The target is a DUF985 domain-containing protein from Shewanella: MQNADDFIKFLELEQHVEGGFYRSSYRSETAFDPSRQLWSSIYFLLRTGEVSHFHRLTADEMWYFHAGQSLTIYMISPEGELTTAQLGLDLAAGERPQFLVPKGCIFGSAMNQDGFSLVGCMVSPGFTFDDFELFSQEALLAMYPQHKAVVQKLSRPEVN

The starting design is an antibody Fv with heavy and light variable domains: VH: QVELVQSGAEVKKPGESLKISCKGSGYDFTSDLIGWVRQAPGKGLEWMGIIDPGMGGTRYSPSFQGQVTISADKSISTAYLQWSSLKASDTAMYYCATQNEGNFRIDYWGQGTLVTVSS VL: DIALTQPASVSGSPGQSITISCTGTSSNIGGSNFVSWYQQHPGKAPKLMIYDVSKRASGVSNRFSGSKSGNTASLTISGLQAEDEADYYCSSVELSRLTVVFGGGTKLTVL

Computed backbone of the complex, before any changes:
């Protein structure tokens, strides 16, 4: 019934350098410290062909499935181990409606099928853009050649 | 209406310090980033960096990292660009502008502050 | 810091269409759709015309359109008018640093 354009228009989502569409939804009025709120949240939406590119935060990030296609969250731990989580509503397939991405992981996501996925994401401590680190494909391949396929899926090539 | 009003023109000598200001009105000052853009006389635009005026986080162009300081005081809806020691090559028009965090577009521009540094 | 490449000048007659190019690399223009165009009249601050490659800013005439192919973005102005005479700058996000880079600017003369 509802499609990606319906959510983008209603929630006033805009494109983001991570990939897909986002909009800040809620922020704690309580400060964690002078530079960060206690928590903050966004809506995040992917369409066919879009991915959340590999990035890193110093905050834990909760993912909440809302609508559309299930998606895979990919995580590279600080130790270099690749793990995944299935975010969605098909319990028989092992999908979970919410998932915690631990701080310090390099992580991203992709939909399991064409269409769209709408999720909520909440970080604690609250998001600051200077904490957001986005990785090039060349840098990740140098660090994690053993994860080449996933790195190529979830990163942009660097030229020059 | 979104409005950014910058401090007036400055005439300085090399080695002097300077802090110029950018005051926002007509919107929630903490809802967007504030960017700074330099334009030397007769030259093009150069992006210097941004600040999140709500939380104070900054990002600088590599050409300006360590050369200037970007700051903000949200209680008075004001962002700042600051030099500890001006050079003649700092002579330029300096614009502040609102900047979107997601796609980095630069929406509303201040009128500019002309800084002249001469011996 | 290498700027995006634009022609130094272009010219056209009233009523004609012109196109201004902006060439970068796969780490900026080629890597994403975060391309903007700014118009600057003499003595004035720049004004946002186009963002996200092809979206017009509020209040901008539909005579202005944007596109990209590969590492090259283009601004097309149709039905040229005297008030279109200005400097035009493209910008893109440098994805490796999450910084903005500008083109060198193009002076448009309406003859």
């Amino acid at each position: 019934m509802q499609n990606a354009d319906d959510f983008i228009k209603f929630l006033e989502l805009e494109q983001h350098v991570e990939g897909g569409f986002y909009r800040s939804s809620y922020r704690s009025e309580t400060a964690f410290d002078p530079s960060r709120q206690l928590w903050s949240s966004i809506y995040f939406l992917l369409r066919t062909g879009e991915v959340s590119h590999f990035h890193r935060l110093t905050a834990d990030e909760m993912w909440y499935f809302h609508a559309g296609q299930s998606l895979t969250i990919y995580m590279i731990s600080p130790e270099g181990e690749l793990t995944t989580a299935q975010l969605g509503l098909d319990l028989a397939a092992g999908e979970r409606p919410q998932f915690l991405v631990p701080k310090g992981c390099i992580f991203g996501s992709a939909m399991n099928q064409d269409g769209f996925s709408l999720v909520g994401c909440m970080v604690s401590p609250g998001f600051t853009f200077d904490d957001f680190e986005l990785f090039s494909q060349e840098a990740l391949l140098a660090m994690y050649p053993q994860h080449k396929a996933v790195v190529q899926k979830l990163s942009r090539p660097e030229v020059n | 209406q979104v409005e950014l009003v910058q401090s007036g023109a400055e005439v300085k000598k090399p080695g002097e310090s300077l802090k110029i200001s950018c005051k926002g009105s007509g919107y929630d000052f903490t809802s967007d980033l504030i960017g700074w853009v330099r334009q030397a006389p007769g030259k093009g635009l150069e992006w210097m960096g941004i600040i999140d005026p709500g939380m104070g986080g900054t990002r600088y162009s590599p050409s300006f990292q360590g050369q200037v300081t970007i700051s903000a005081d949200k209680s008075i809806s004001t962002a700042y660009l600051q030099w500890s020691s001006l050079k003649a090559s700092d002579t330029a028009m300096y614009y502040c502008a609102t900047q979107n965090e997601g796609n980095f577009r630069i929406d509303y521009w201040g009128q500019g502050t002309l800084v002249t540094v001469s011996s | 810091d290498i700027a995006l490449t634009q022609p130094a000048s272009v010219s056209g007659s009233p009523g004609q269409s012109i196109t201004i190019s902006c060439t970068g690399t796969s780490s900026n223009i080629g890597g994403s759709n975060f391309v903007s165009w700014y118009q600057q009249h003499p003595g004035k601050a720049p004004k946002l015309m186009i963002y996200d490659v092809s979206k017009r800013a509020s209040g901008v005439s539909n005579r202005f359109s944007g596109s990209k192919s590969g590492n090259t973005a283009s601004l097309t102005i149709s039905g040229l008018q005297a008030e279109d005479e200005a400097d035009y700058y493209c910008s893109s996000v440098e994805l490796s640093r999450l910084t903005v880079v500008f083109g060198g600017g193009t002076k448009l003369t309406v003859l």

Numbering is sequential along each chain, and residues not marked heavy or light belong to the target. At the site, the heavy chain surrounds Phe129, on a helix, and both chains meet Val17, on a loop. Polar and charged residues, including Glu14, Gln15, Tyr22, Arg27 and Asp130, also line this surface. All structures and binding effects described here are computed predictions, and none has been measured.

Q: Heavy Gly102, in CDR-H3, forms a backbone-to-backbone hydrogen bond with Val17. What happens with leucine in its place?

A: The design ranks far worse, and no reliable binding arrangement emerges. Such a close approach of two backbones may leave no room for a side chain.

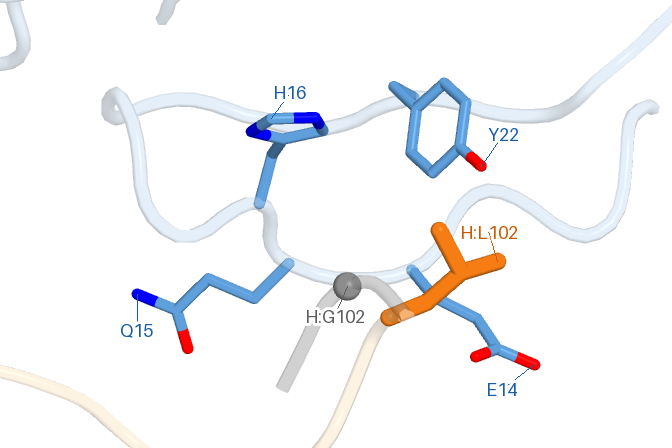
Leucine (new, orange) in place of heavy Gly102 (old, gray), with target Glu14, Gln15, His16 and Tyr22 in blue. Here and below, any dashes link polar atoms that lie close in one sampled model; the description keeps to bonds found in a majority of the models.

Q: Light Asn33, in CDR-L1, just grazes Gln15. How does arginine in its place fare?

A: It ranks worse. Arginine also only grazes Gln15, so it probably adds charge and flexibility without finding a partner.

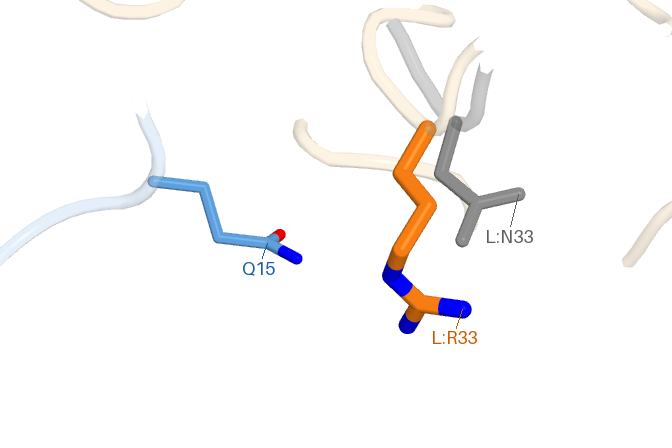
Arginine in place of light Asn33, with target Gln15.

Q: What about asparagine, smaller and more polar than leucine, in place of heavy Gly102, the backbone partner of Val17?

A: This is predicted to be strongly deleterious, and the complex again cannot be modelled with confidence. Since polar and nonpolar side chains both fail, glycine's small size or backbone freedom is probably what counts.

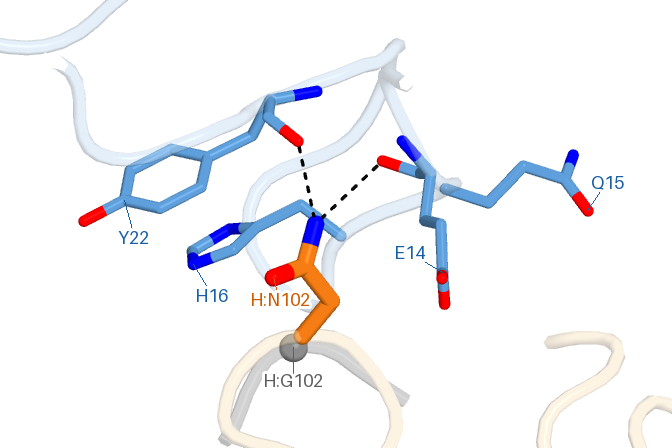
Asparagine in place of heavy Gly102, with target Glu14, Gln15, His16 and Tyr22.

Q: In CDR-H2, heavy Met55 rests against Ser35, Arg36, Gln37 and Thr128, while heavy Thr58 brushes Phe129 and Asp130. What follows from serine in place of heavy Met55 together with glutamate in place of heavy Thr58?

A: The pair ranks better and is carried forward. Serine keeps the Thr128 contact and hydrogen-bonds to Asp130, while glutamate makes no lasting contact. Arg27 gains a salt bridge with heavy Asp28 and a hydrogen bond with heavy Thr30, and light Leu95 reaches Val17, although heavy Arg59 loses its bond to the Phe129 backbone. A small polar residue may let the loops settle differently, but this round cannot separate the two replacements.

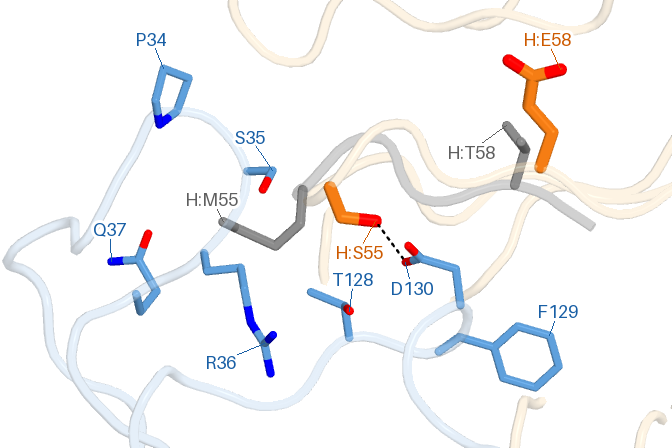
Serine and glutamate in place of heavy Met55 and Thr58, with target Ser35, Arg36, Gln37, Thr128, Phe129 and Asp130.

Q: Heavy Gly54, in the same loop, has faint contact with Pro34 and Ser35. What does leucine in its place do?

A: It is predicted to be beneficial and joins the best design so far. Leucine lightly touches Arg27, Pro34, Ser35, Gln37, Phe127 and Thr128, and the backbone of heavy Thr30 gains a hydrogen bond to Arg27. The side chain plausibly fills spare room at the rim.

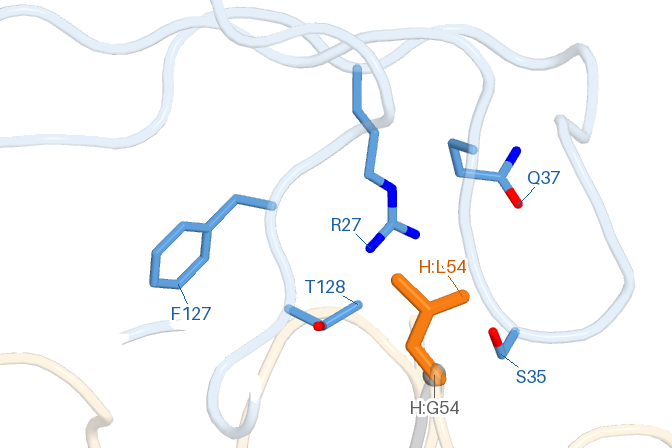
Leucine in place of heavy Gly54, with target Arg27, Ser35, Gln37, Phe127 and Thr128.

Q: Nearby, heavy Gly57 scarcely reaches Asp130. How does asparagine in its place compare?

A: The design ranks worse, even though asparagine lies against Asp130 and hydrogen-bonds to it. The contacts do not explain this result.

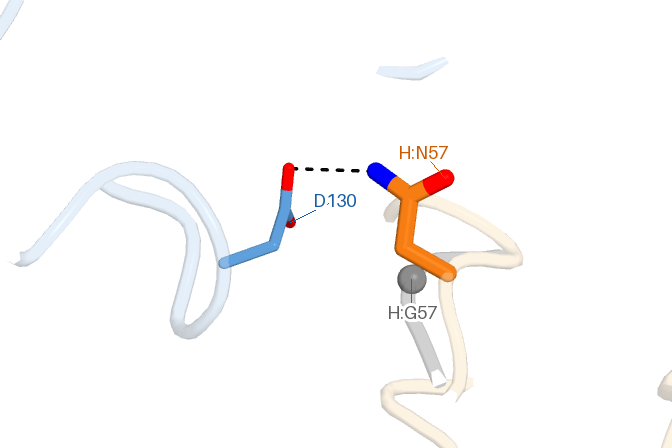
Asparagine in place of heavy Gly57, with target Asp130.

Q: Heavy Phe104, in CDR-H3, sits against both Val17 and Phe129. What comes of tyrosine in its place?

A: The replacement is predicted to be neutral and is not kept. Both contacts persist, suggesting that the added hydroxyl is tolerated but contributes little.

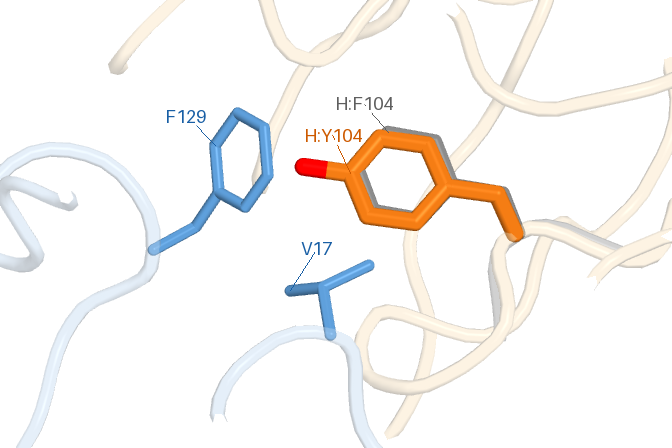
Tyrosine in place of heavy Phe104, with target Val17 and Phe129.

Q: Its neighbour, heavy Arg105, forms a salt bridge with Glu14. What if lysine takes its place?

A: The ranking hardly moves, and arginine stays. Lysine preserves the bridge, though light Leu95 loses contact with Arg156. Either positive side chain seems to suit Glu14.

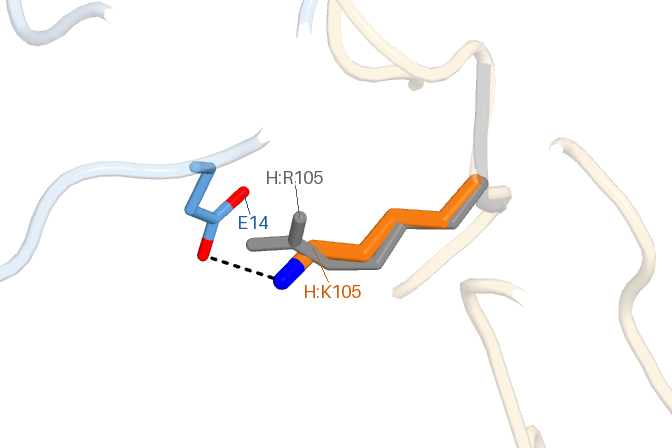
Lysine in place of heavy Arg105, with target Glu14.

Q: Heavy Leu33, in CDR-H1, presses against Phe129. What is the effect of tyrosine in its place?

A: It is predicted to be deleterious. Tyrosine still meets Phe129, and heavy Glu101 gains contact with Tyr22, so the contacts offer no clear cause. The larger, rigid ring may fit less comfortably.

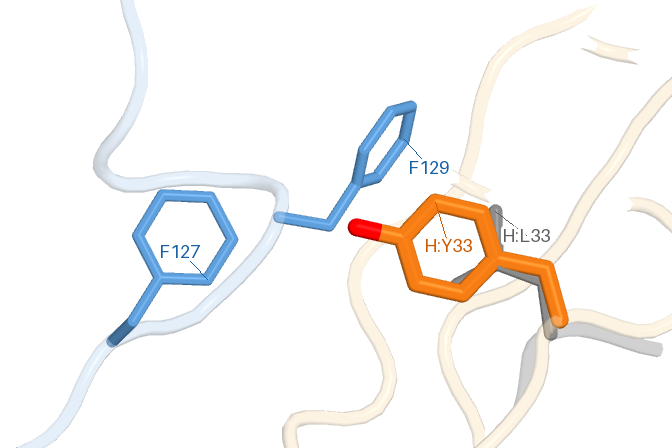
Tyrosine in place of heavy Leu33, with target Phe127 and Phe129.

Q: Heavy Ser55 touches Thr128 and hydrogen-bonds to Asp130, while light Phe34, in CDR-L1, covers Gln15, His16 and Val17. What happens with methionine in place of heavy Ser55 and leucine in place of light Phe34?

A: Together they rank far worse. Methionine contacts Ser35 and Thr128 without bonding to Asp130, and leucine keeps Gln15 and Val17 but loses His16. Heavy Asp28 and Thr30 release Arg27, while the light Gly31 backbone gains a hydrogen bond to Arg156. The lost polar contacts are a likely cost, though this round alone cannot assign blame to either replacement.

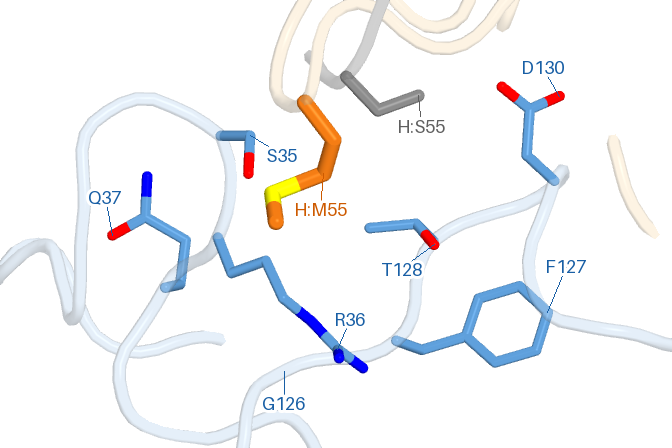
Methionine in place of heavy Ser55, with target residues including Ser35, Gln37, Thr128 and Asp130.

Q: With CDR-H2 now altered, heavy Gly102 still bonds to the Val17 backbone. How does leucine in its place fare here?

A: Once more it ranks far worse, with no dependable model of the complex. The apparent need for glycine survives the changes elsewhere.

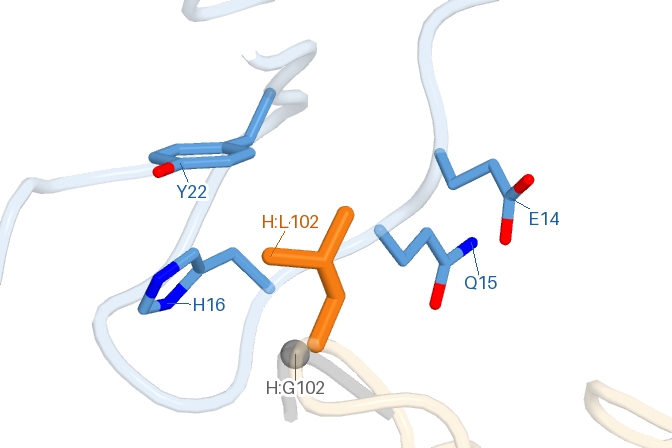
Leucine in place of heavy Gly102, with target Glu14, Gln15, His16 and Tyr22.

Q: Heavy Glu101, in CDR-H3, skims His16, Tyr22, Phe127 and Phe129. What does phenylalanine in its place do among these rings?

A: It is predicted to be strongly deleterious. The new ring lies against Tyr22 and Phe129, heavy Asp52 forms a salt bridge with Arg27, and heavy Leu54 settles against Arg27 and Gln37. However, Arg27 loses its bridge to heavy Asp28 and a hydrogen bond to heavy Thr30, and heavy Asp52 loses its bond to the Phe129 backbone. The added bulk may shift the interface at the expense of better-placed polar contacts.

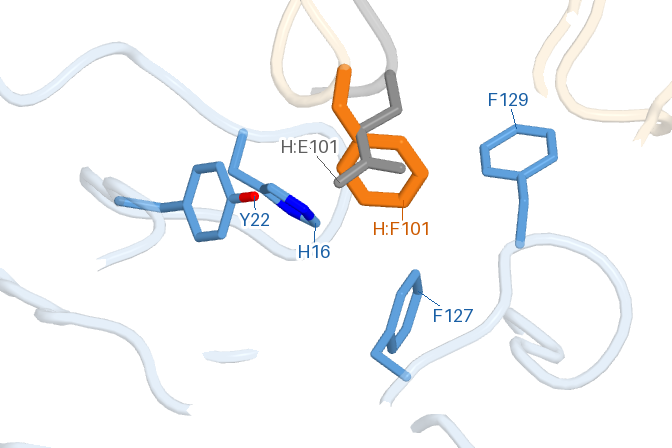
Phenylalanine in place of heavy Glu101, with target His16, Tyr22, Phe127 and Phe129.

Q: Light Ala57, in CDR-L2, has no persistent contact with the target. What about proline in its place?

A: The design ranks about the same, and alanine stays. Proline makes no lasting contact either, as expected for a position away from the interface.

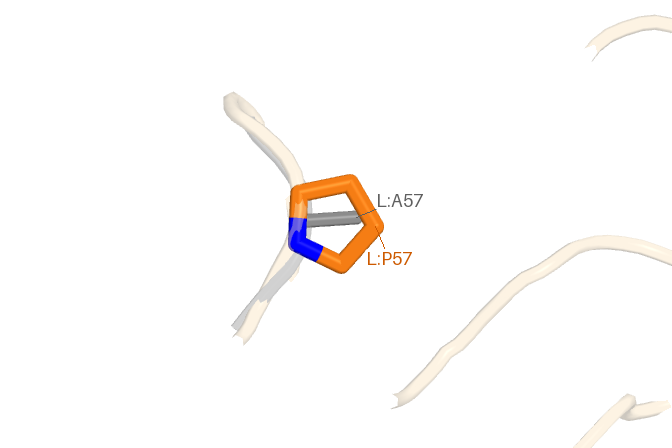
Proline in place of light Ala57, with no target residue close enough to draw.

Q: Heavy Phe104 still lies against Val17 and Phe129. How does leucine in its place compare?

A: It ranks better and is carried forward. Leucine keeps only the Phe129 contact, but heavy Asn100 and the heavy Gly102 backbone now hydrogen-bond to Tyr22, and heavy Asn103 bonds to the Gln15 backbone. A side chain smaller than phenylalanine or tyrosine may let CDR-H3 seat more closely.

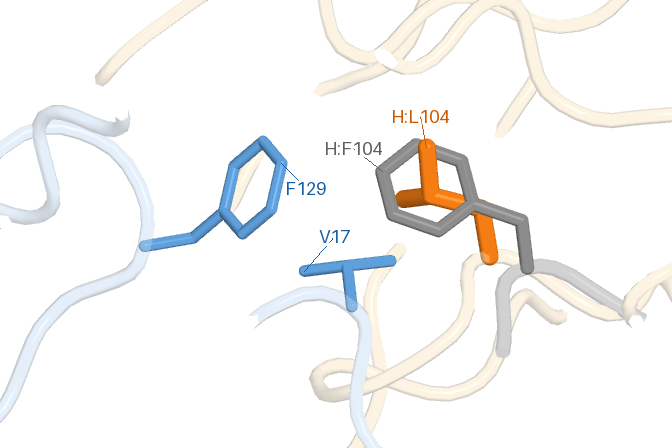
Leucine in place of heavy Phe104, with target Val17 and Phe129.

Q: Light Phe34 spans Gln15, His16 and Val17. What does leucine in its place do on its own?

A: It is predicted to be neutral and is not kept. Leucine retains only Val17. Heavy Glu101 loses contact with Phe129 and light Leu95 with Val17, while the light Gly31 backbone bonds to Arg156. This points to methionine at heavy position 55 as the main cost in the earlier pair, although heavy position 104 has changed since then.

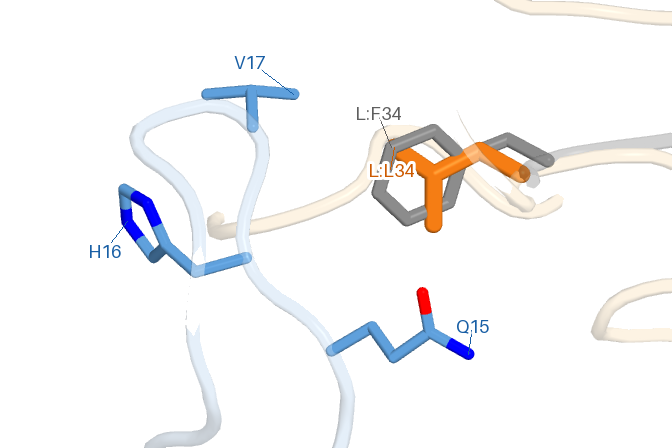
Leucine in place of light Phe34, with target Gln15, His16 and Val17.

The best design overall carries heavy Leu54, Ser55, Glu58 and Leu104, with the light chain unchanged. It ranks far better than the start, and its interface is predicted with confidence.

Its sequence is: VH: QVELVQSGAEVKKPGESLKISCKGSGYDFTSDLIGWVRQAPGKGLEWMGIIDPLSGGERYSPSFQGQVTISADKSISTAYLQWSSLKASDTAMYYCATQNEGNLRIDYWGQGTLVTVSS VL: DIALTQPASVSGSPGQSITISCTGTSSNIGGSNFVSWYQQHPGKAPKLMIYDVSKRASGVSNRFSGSKSGNTASLTISGLQAEDEADYYCSSVELSRLTVVFGGGTKLTVL

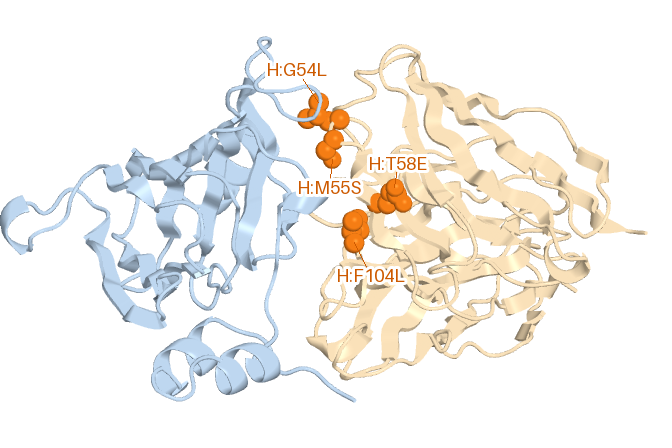
The whole final complex, with the target pale blue, the binder pale orange and side chains that differ from the start as orange spheres.

The predictions favor a binder that covers two hydrophobic anchors. Phe129 is enclosed by heavy Leu33, Asp52, Arg59, Glu101 and Leu104, with leucine preferred over the aromatic residues tried at heavy positions 33 and 104. Val17 takes nonpolar contacts from light Phe34, Leu95 and Leu98, and a backbone hydrogen bond from heavy Gly102.

Around these anchors, they favor leucine at heavy position 54 beside Thr128, a small hydrogen-bonding residue at heavy 55 for Asp130, and either arginine or lysine at heavy 105 for Glu14. The best model also pairs heavy Asp28 and Thr30 with Arg27, and CDR-H3 with Tyr22 and Gln15.

They most strongly disfavor replacing heavy Gly102, putting phenylalanine at heavy 101 and, probably, having methionine at heavy 55. Tyrosine at heavy 33, asparagine at heavy 57 and arginine at light 33 carry smaller predicted costs. On this surface, side chains that leave the surrounding hydrogen bonds intact appear to matter more than added contact alone.